# Nanobody recognition of an HPt domain-containing protein

The target is an HPt domain-containing protein from Citrobacter koseri: MRVAGELAGVITLPATYFHFRYTGASRCVQGEFIGKLKLRLEQRDRDKVGRMAHRINGGARMMNYTPLKETCEALEVACNNEQDWETIEQLVKCVLEDMVRFNKWLAEKS

The starting nanobody, numbered sequentially like the target: QVQLVESGGGLVQPGRSLRLSCAASGYTISTSAMAWYRQAPGKQRELVASIVRETKEIYADSVKGRFTISRDNGKNTVYLQMNSLKPEDTAVYYCNVNYSPYWGQGTQVTVSS

Predicted complex (target, then binder):
């Protein structure tokens, strides 16, 4: 008899408290973050990728931009759980796509 | 606590379809990233498909156009519809919540030959 489900752990998303201030320079900061995220992915530095996702999410949470908030949270969780690089690479692609949309969204608000 | 039960695997002929189910209990999946992974003998577990958020899905290149991940929040269940199955899809398939390090026993899919 199989004991299913007993091996699945409790998945708790941490409450993340972000303080991120956007200024007229915020789009320049996001461009730097895009470059750093790509570099850290190329270097296969999981910890630094996760930390960059956390920082990018700060801006998304401050502006309540849900698409980027959700993809950043997914990427950070995957890095913290030491998921395989194919998973992390795909999530980085999602984050980068949403950052482009976020930057356009921010420009329209100004 | 949280139980994830995979089902729907089996032996099928190439070109046929299967639908895998992952029923969750003790946890509401509607706001979580959900994923299917697979592992063939002697290979690393690999991502097959994921719902990252409500309107964002990702697929491994090897299954794009053939597999579809979906979620039924009313049944607290995630599905993997697998069409045009090939022998290389033979593997144990695992359901995963939030890309967590926790794995069940999975469900075996064998595409015959």
């Amino acid at each position: 008899m199989r004991v299913a489900g007993e091996l699945a752990g409790v998945i708790t998303l941490p409450a993340t408290y972000f303080h991120f201030r956007y200024t007229g320079a915020s789009r320049c900061v996001q461009g730097e973050f895009i470059g750093k995220l790509k570099l850290r992915l190329e270097q296969r530095d999981r910890d630094k990728v996760g930390r960059m996702a956390h920082r990018i999410n700060g801006g998304a949470r401050m502006m309540n931009y849900t698409p980027l908030k959700e993809t950043c949270e997914a990427l950070e969780v995957a890095c913290n759980n030491e998921q395989d690089w194919e998973t992390i690479e795909q999530l980085v692609k999602c984050v980068l796509e949403d950052m482009v949309r976020f930057n356009k969204w921010l420009a329209e608000k100004s | 606590q949280v139980q994830l039960v995979e089902s729907g695997g089996g032996l099928v002929q190439p070109g046929r379809s299967l639908r895998l189910s992952c029923a969750a209990s003790g946890y509401t999946i509607s706001t979580s990233a959900m994923a299917w992974y697979r592992q063939a003998p002697g290979k690393q577990r690999e991502l097959v498909a994921s719902i990252v958020r409500e309107t964002k899905e990702i697929y491994a290149d090897s299954v794009k156009g053939r597999f579809t991940i979906s979620r039924d929040n009313g049944k607290n269940t995630v599905y993997l519809q697998m069409n045009s199955l090939k022998p290389e899809d033979t593997a144990v398939y695992y359901c995963n919540v939030n890309y967590s390090p926790y794995w069940g026993q999975g469900t075996q899919v064998t595409v015959s030959s």

All structures and binding effects described here are computed, not measured.

## CDR3 and CDR2 contacts

The first candidate, p.Tyr99Gly/p.Pro101Ala, is predicted to bind far more weakly than the template, the best design so far and here the starting nanobody. In the template's CDR3, Tyr99 lies against target Ala74, Ala78, Gln83, Thr87 and Leu91, while Pro101 rests on target Asn81. The candidate has no reliable docking arrangement. Losing a broad aromatic surface and a rigid proline could each contribute.

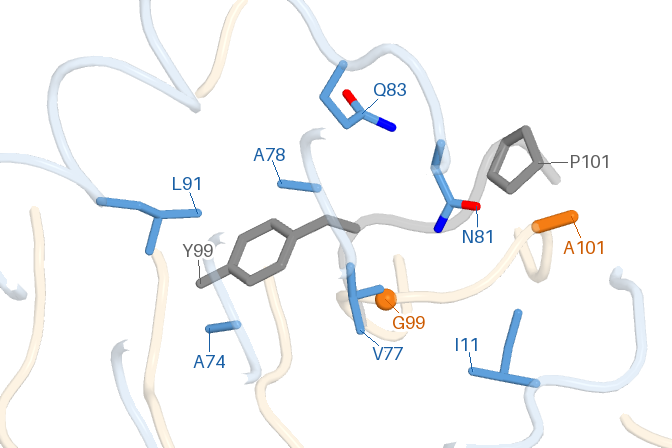
Mutations p.Tyr99Gly/p.Pro101Ala are overlaid on the template pose near target Ala74, Ala78, Asn81 and Leu91, with old side chains gray, new ones orange and target residues blue. Throughout, dashed lines are the polar contacts of just the one model drawn; some don't hold up in repeat predictions, and the text doesn't count them.

For p.Ile58Trp/p.Pro101Ser, the computed effect on binding is strongly unfavorable. Ile58 in CDR2 normally touches target Cys94, and Pro101 touches target Asn81, but no convincing complex forms here. Tryptophan may be too bulky, or serine may loosen CDR3.

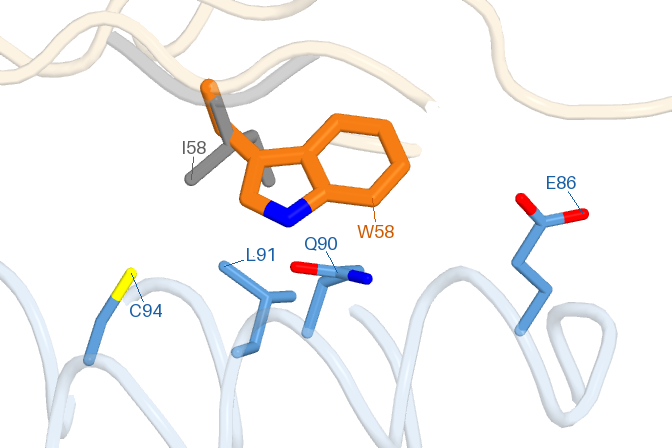
Mutation p.Ile58Trp is overlaid on the template pose beside target Gln90, Leu91 and Cys94.

If p.Arg53Tyr/p.Tyr99His is introduced, binding is expected to be much poorer. Arg53 in CDR2 contacts target Pro67 and Glu70 and forms a salt bridge with target Asp98. Tyrosine cannot supply that charge, and histidine offers a smaller, more polar ring to the patch that Tyr99 covers. The placement becomes uncertain.

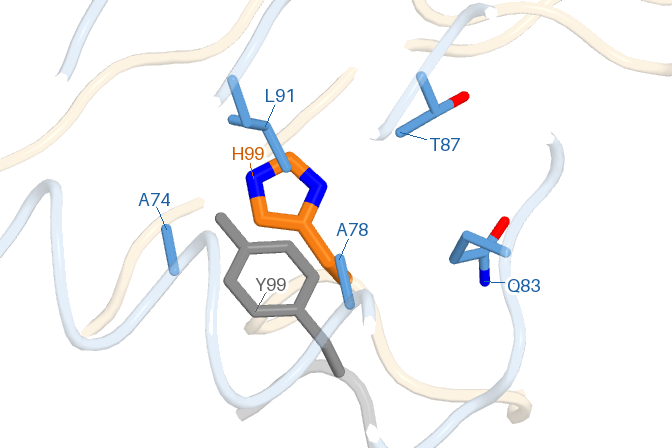
Mutation p.Tyr99His is shown with target Ala74, Ala78, Thr87 and Leu91.

Prediction marks p.Val52Thr/p.Ser100Tyr as sharply affinity-reducing. Binder Val52 sits against target Thr71 and Leu91, and Ser100 makes a backbone hydrogen bond to target Gln83. The candidate finds no dependable pose, perhaps because threonine brings a hydroxyl into a nonpolar contact or because tyrosine crowds CDR3.

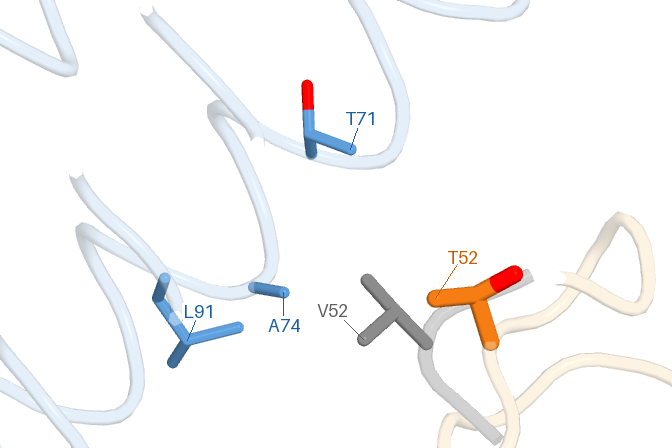
Mutation p.Val52Thr is overlaid on the template pose near target Thr71, Ala74 and Leu91.

## The margins of CDR1 and CDR3

The modelled verdict on p.Tyr27Ile/p.Val97Ile/p.Tyr102Pro is that it destabilizes binding. None of these binder positions touches the target consistently, before or after. Yet the nanobody shifts: Val52 leaves target Thr71 and Leu91, while framework residues gain contacts with target Glu86, Thr87 and Gln90. An indirect effect on loop shape is plausible. The starting design remains the template.

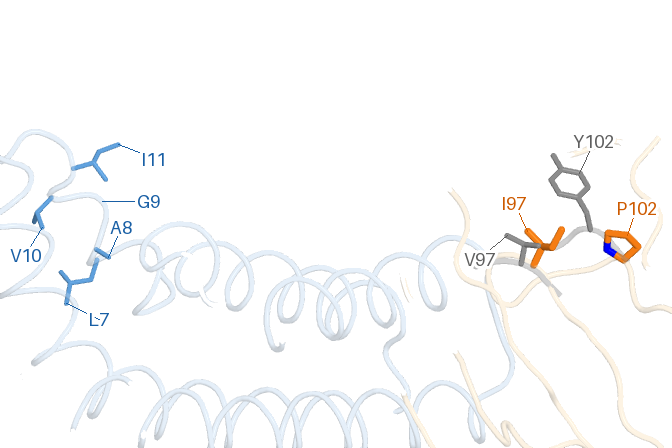
Mutations p.Val97Ile/p.Tyr102Pro are shown with target residues Leu7 through Ile11.

## CDR2 and CDR1 along the target helices

Compared with the template, p.Val52Ile/p.Lys56Arg is predicted to bind more tightly. Binder residue 52 exchanges target Thr71 and Leu91 for Glu70 and Ala74. Arg56 keeps the lysine's contact with target Cys94 and salt bridge to Glu97, and adds a bridge to target Asp98, despite the like charge of target Arg101 nearby. Its broad guanidinium group probably suits these neighboring carboxylates, although isoleucine may share the credit. This candidate becomes the template.

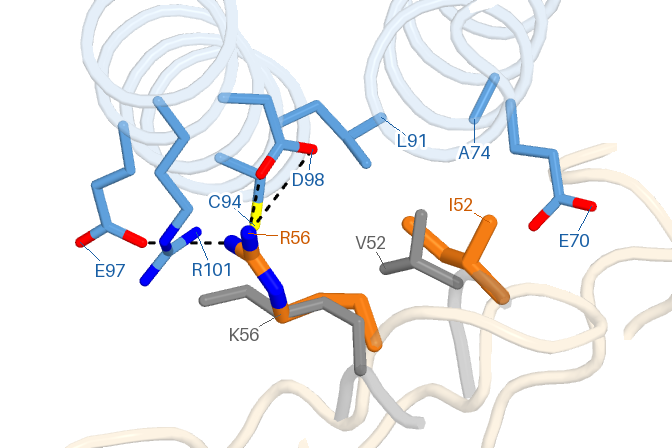
Mutations p.Val52Ile/p.Lys56Arg are shown with target Glu70, Ala74, Glu97, Asp98 and Arg101.

The computed assessment of p.Arg53Ser/p.Ser100Asn is unfavorable. Ser53 stays against target Glu70 and adds a hydrogen bond to it, and Asn100 preserves the backbone bond to target Gln83. Elsewhere, binder Thr55 and Arg56 lose target Pro67 and Cys94, respectively, while binder Asp61 gains a salt bridge to target Lys93. These mixed changes give no clear explanation, though removing positive charge beside a glutamate may be costly.

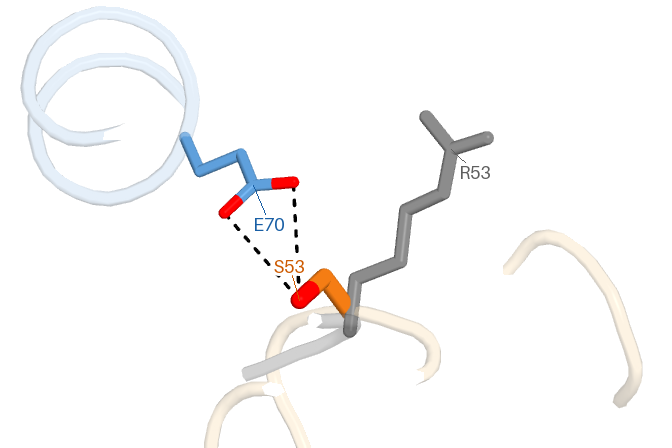
Mutation p.Arg53Ser is shown beside target Glu70.

With p.Ala33Ile/p.Tyr59Phe/p.Pro101Asn, binding is expected to be better. In CDR1, Ile33 reaches target Ala74 and Val77, nonpolar helix residues with which alanine had no lasting contact. Asn101 replaces proline's packing with hydrogen bonds to target Gln83 and the Asn81 backbone. Phe59 gives up a faint contact with target Gln90, and Arg56 moves from target Cys94 and Glu97 to Glu70 and Thr71. The added packing and polar bonds are both plausible contributors, and all three mutations enter the template.

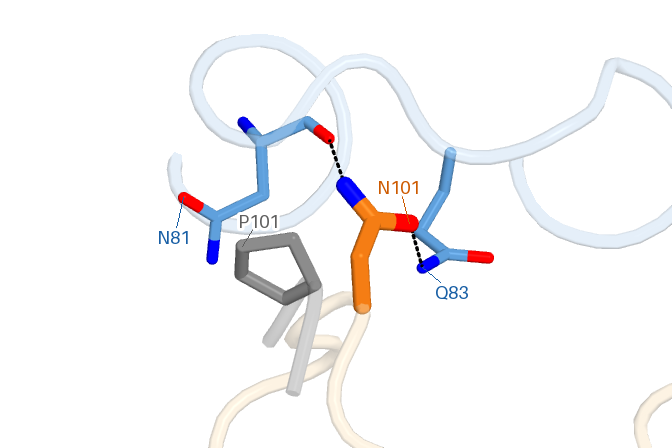
Mutation p.Pro101Asn is shown with target Asn81 and Gln83.

The pair p.Met34Leu/p.Arg53Ser is classed as affinity-reducing in the prediction. Binder residue 34 has no persistent target contact in either form. Arg53 by now forms a salt bridge with target Glu73, which serine forfeits while hydrogen-bonding to Glu70. Binder Arg56 also loses its hold on target Glu70 and Thr71. A short polar side chain seems a poor substitute for arginine on this acidic surface.

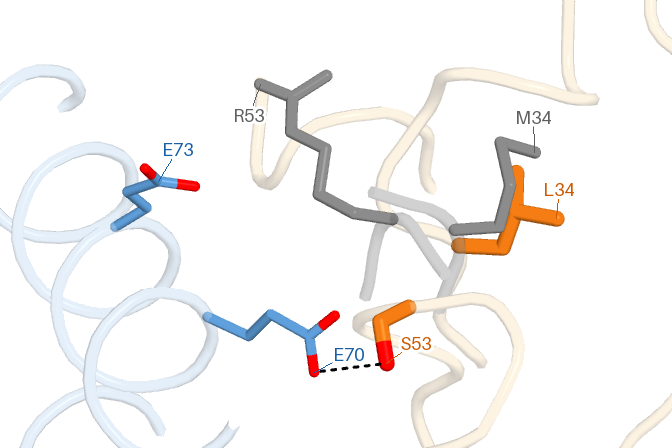
Mutations p.Met34Leu/p.Arg53Ser are shown with target Glu70 and Glu73.

For p.Ile33Gln/p.Tyr99Ser, the modelled verdict is severe destabilization of binding, with no trustworthy pose. The template's Ile33 covers target Ala74 and Val77, and its Tyr99 covers Ala74, Ala78, Thr87 and Leu91. Both replacements are polar and serine is much smaller, so this largely nonpolar patch probably loses its cover.

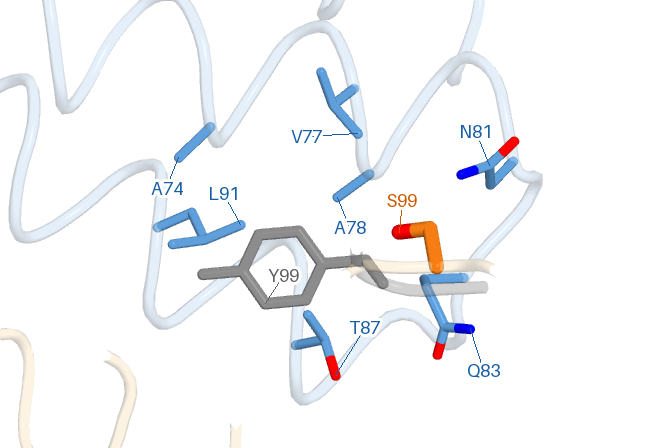
Mutation p.Tyr99Ser is overlaid on the template pose near target Ala74, Ala78, Thr87 and Leu91.

Against the template, p.Ile33Leu/p.Arg53Tyr is predicted to bind more weakly. Leu33 touches the same target residues as isoleucine, Ala74 and Val77. Tyr53 lies against target Glu70 and Glu73 but cannot form the salt bridge to Glu73. Lost charge pairing is the more evident explanation, although leucine's different branching may also matter.

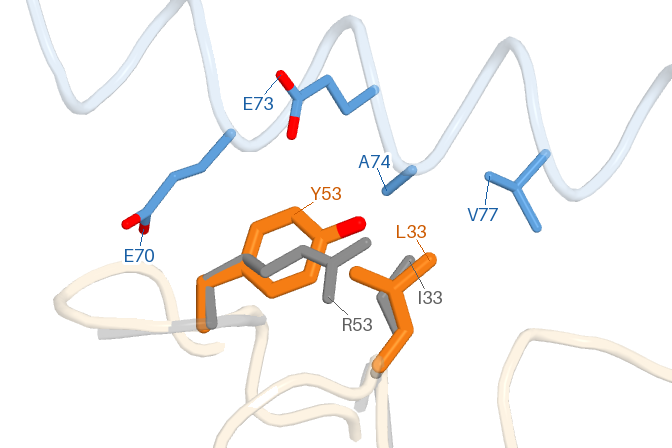
Mutations p.Ile33Leu/p.Arg53Tyr are shown with target Glu70, Glu73, Ala74 and Val77.

## CDR3 near the target loop, with CDR2

The effect of p.Arg56Lys/p.Tyr99Ser/p.Ser100Tyr on binding is computed to be highly unfavorable. In the template, Arg56 engages target Glu70, Thr71 and Asp98, and the backbones of Tyr99 and Ser100 bond to target Gln83. The candidate cannot be placed with confidence. A tyrosine one position along apparently does not rescue the loss of Tyr99, though the lysine complicates that reading.

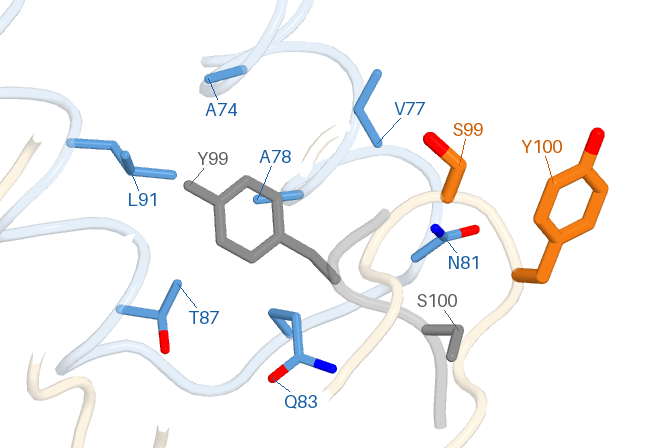
Mutations p.Tyr99Ser/p.Ser100Tyr are overlaid on the template pose near target Ala78, Asn81, Gln83 and Leu91.

If p.Ile52Arg/p.Asn98Gln/p.Asn101Arg is made, much poorer binding is expected. Arg52 trades packing on target Glu70, Thr71 and Ala74 for a hydrogen bond to Thr71. Binder Gln98 retains the backbone bond to target Asn81, while binder Arg101 swaps asparagine's hydrogen bonds for a salt bridge to target Glu82. The nanobody shifts, and its Ile33, Arg53 and Arg56 each lose contact with a target partner. The long arginines may disrupt more than their new bonds repay.

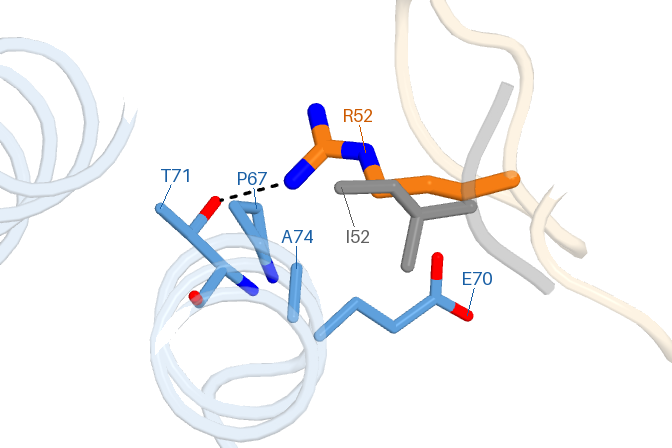
Mutation p.Ile52Arg is shown with target Pro67, Glu70, Thr71 and Ala74.

Prediction marks p.Asn98Asp/p.Ser100Arg as affinity-enhancing. Binder Asp98 keeps the backbone bond to target Asn81. Arg100 loses serine's backbone bond to target Gln83 and only grazes Asn81 and Gln83, while binder Asn101 gains a hydrogen bond to the backbone of target Glu82. These modest changes do not clearly account for the improvement. Both mutations join the template.

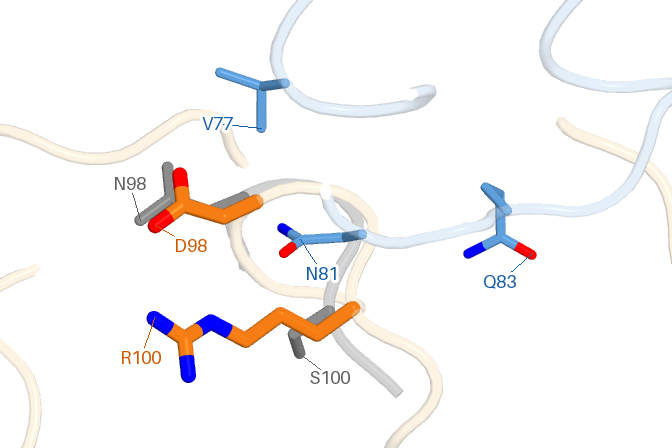
Mutations p.Asn98Asp/p.Ser100Arg are shown with target Val77, Asn81 and Gln83.

The modelled verdict on p.Arg56Asn/p.Arg100Leu is destabilizing for binding. Asn56 holds on to target Glu70 and hydrogen-bonds to the Pro67 backbone, but loses the packing on Pro67 and Thr71 and the salt bridge to target Asp98. Leu100 settles against target Asn81. Removing two positive charges near an acidic surface probably outweighs the new contacts.

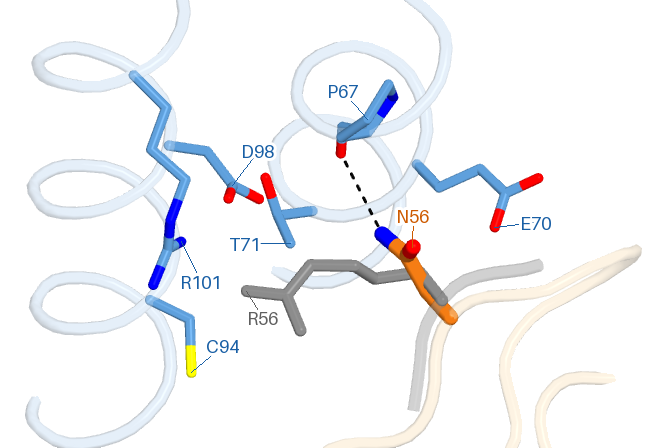
Mutation p.Arg56Asn is shown with target Pro67, Glu70, Thr71 and Asp98.

Relative to the template, p.Arg56Lys/p.Asp98Trp is predicted to bind far more weakly, and no credible complex emerges. Lysine keeps the charge with which Arg56 engages target Asp98, and the starting design docks with lysine there. Suspicion therefore leans toward tryptophan, which puts a bulky ring where binder Asp98 makes a backbone bond to target Asn81, but neither mutation is tested alone.

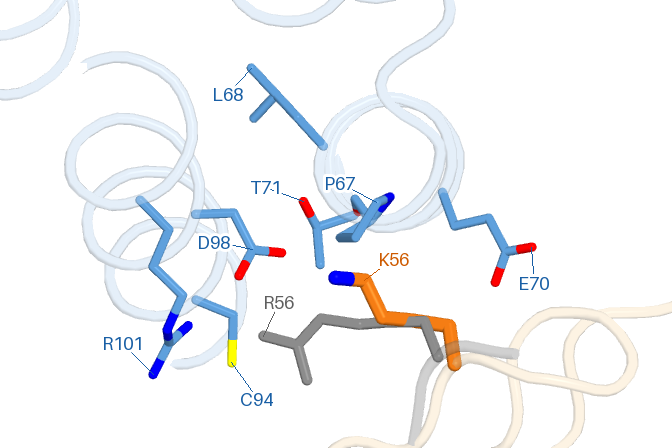
Mutation p.Arg56Lys is overlaid on the template pose near target Pro67, Glu70, Thr71 and Asp98.

## The assembled interface

The best design overall carries p.Ala33Ile/p.Val52Ile/p.Lys56Arg/p.Tyr59Phe/p.Asn98Asp/p.Ser100Arg/p.Pro101Asn. It has a confidently modelled interface and is predicted to bind far better than the starting nanobody.

Its sequence is: QVQLVESGGGLVQPGRSLRLSCAASGYTISTSIMAWYRQAPGKQRELVASIIRETREIFADSVKGRFTISRDNGKNTVYLQMNSLKPEDTAVYYCNVDYRNYWGQGTQVTVSS

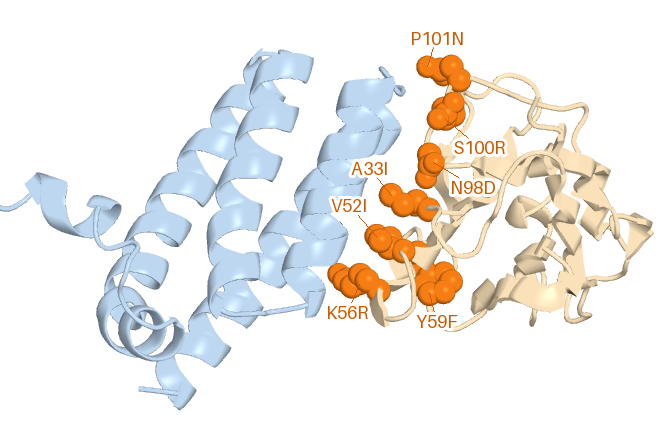
The final complex shows the target in pale blue and the binder in pale orange, with side chains that differ from the start as orange spheres.

The predictions favor hydrophobic cover for the target patch formed by Ala74, Val77, Ala78 and Leu91, supplied by the binder's aromatic Tyr99 and branched Ile33 and Ile52. Beside it, they favor long, positive side chains, with Arg53 paired to target Glu73 and Arg56 to target Asp98. Around target Asn81 to Gln83, they favor hydrogen bonding from binder Asn101 and the backbones of binder Asp98 and Tyr99, with arginine at position 100 for reasons that remain unclear. Binder Tyr37, Leu47, Ile58 and Phe59 complete the interface along target Thr87, Gln90 and Cys94.

Because every candidate combines mutations, the warnings for individual positions are inferences. The predictions disfavor replacing binder Tyr99 with a smaller residue, putting polar side chains at 33 or 52, removing the charge at 53 or 56, and placing bulky aromatics at 58, 98 or 100. They also disfavor gaining a hydrogen bond or salt bridge at the expense of the surrounding fit.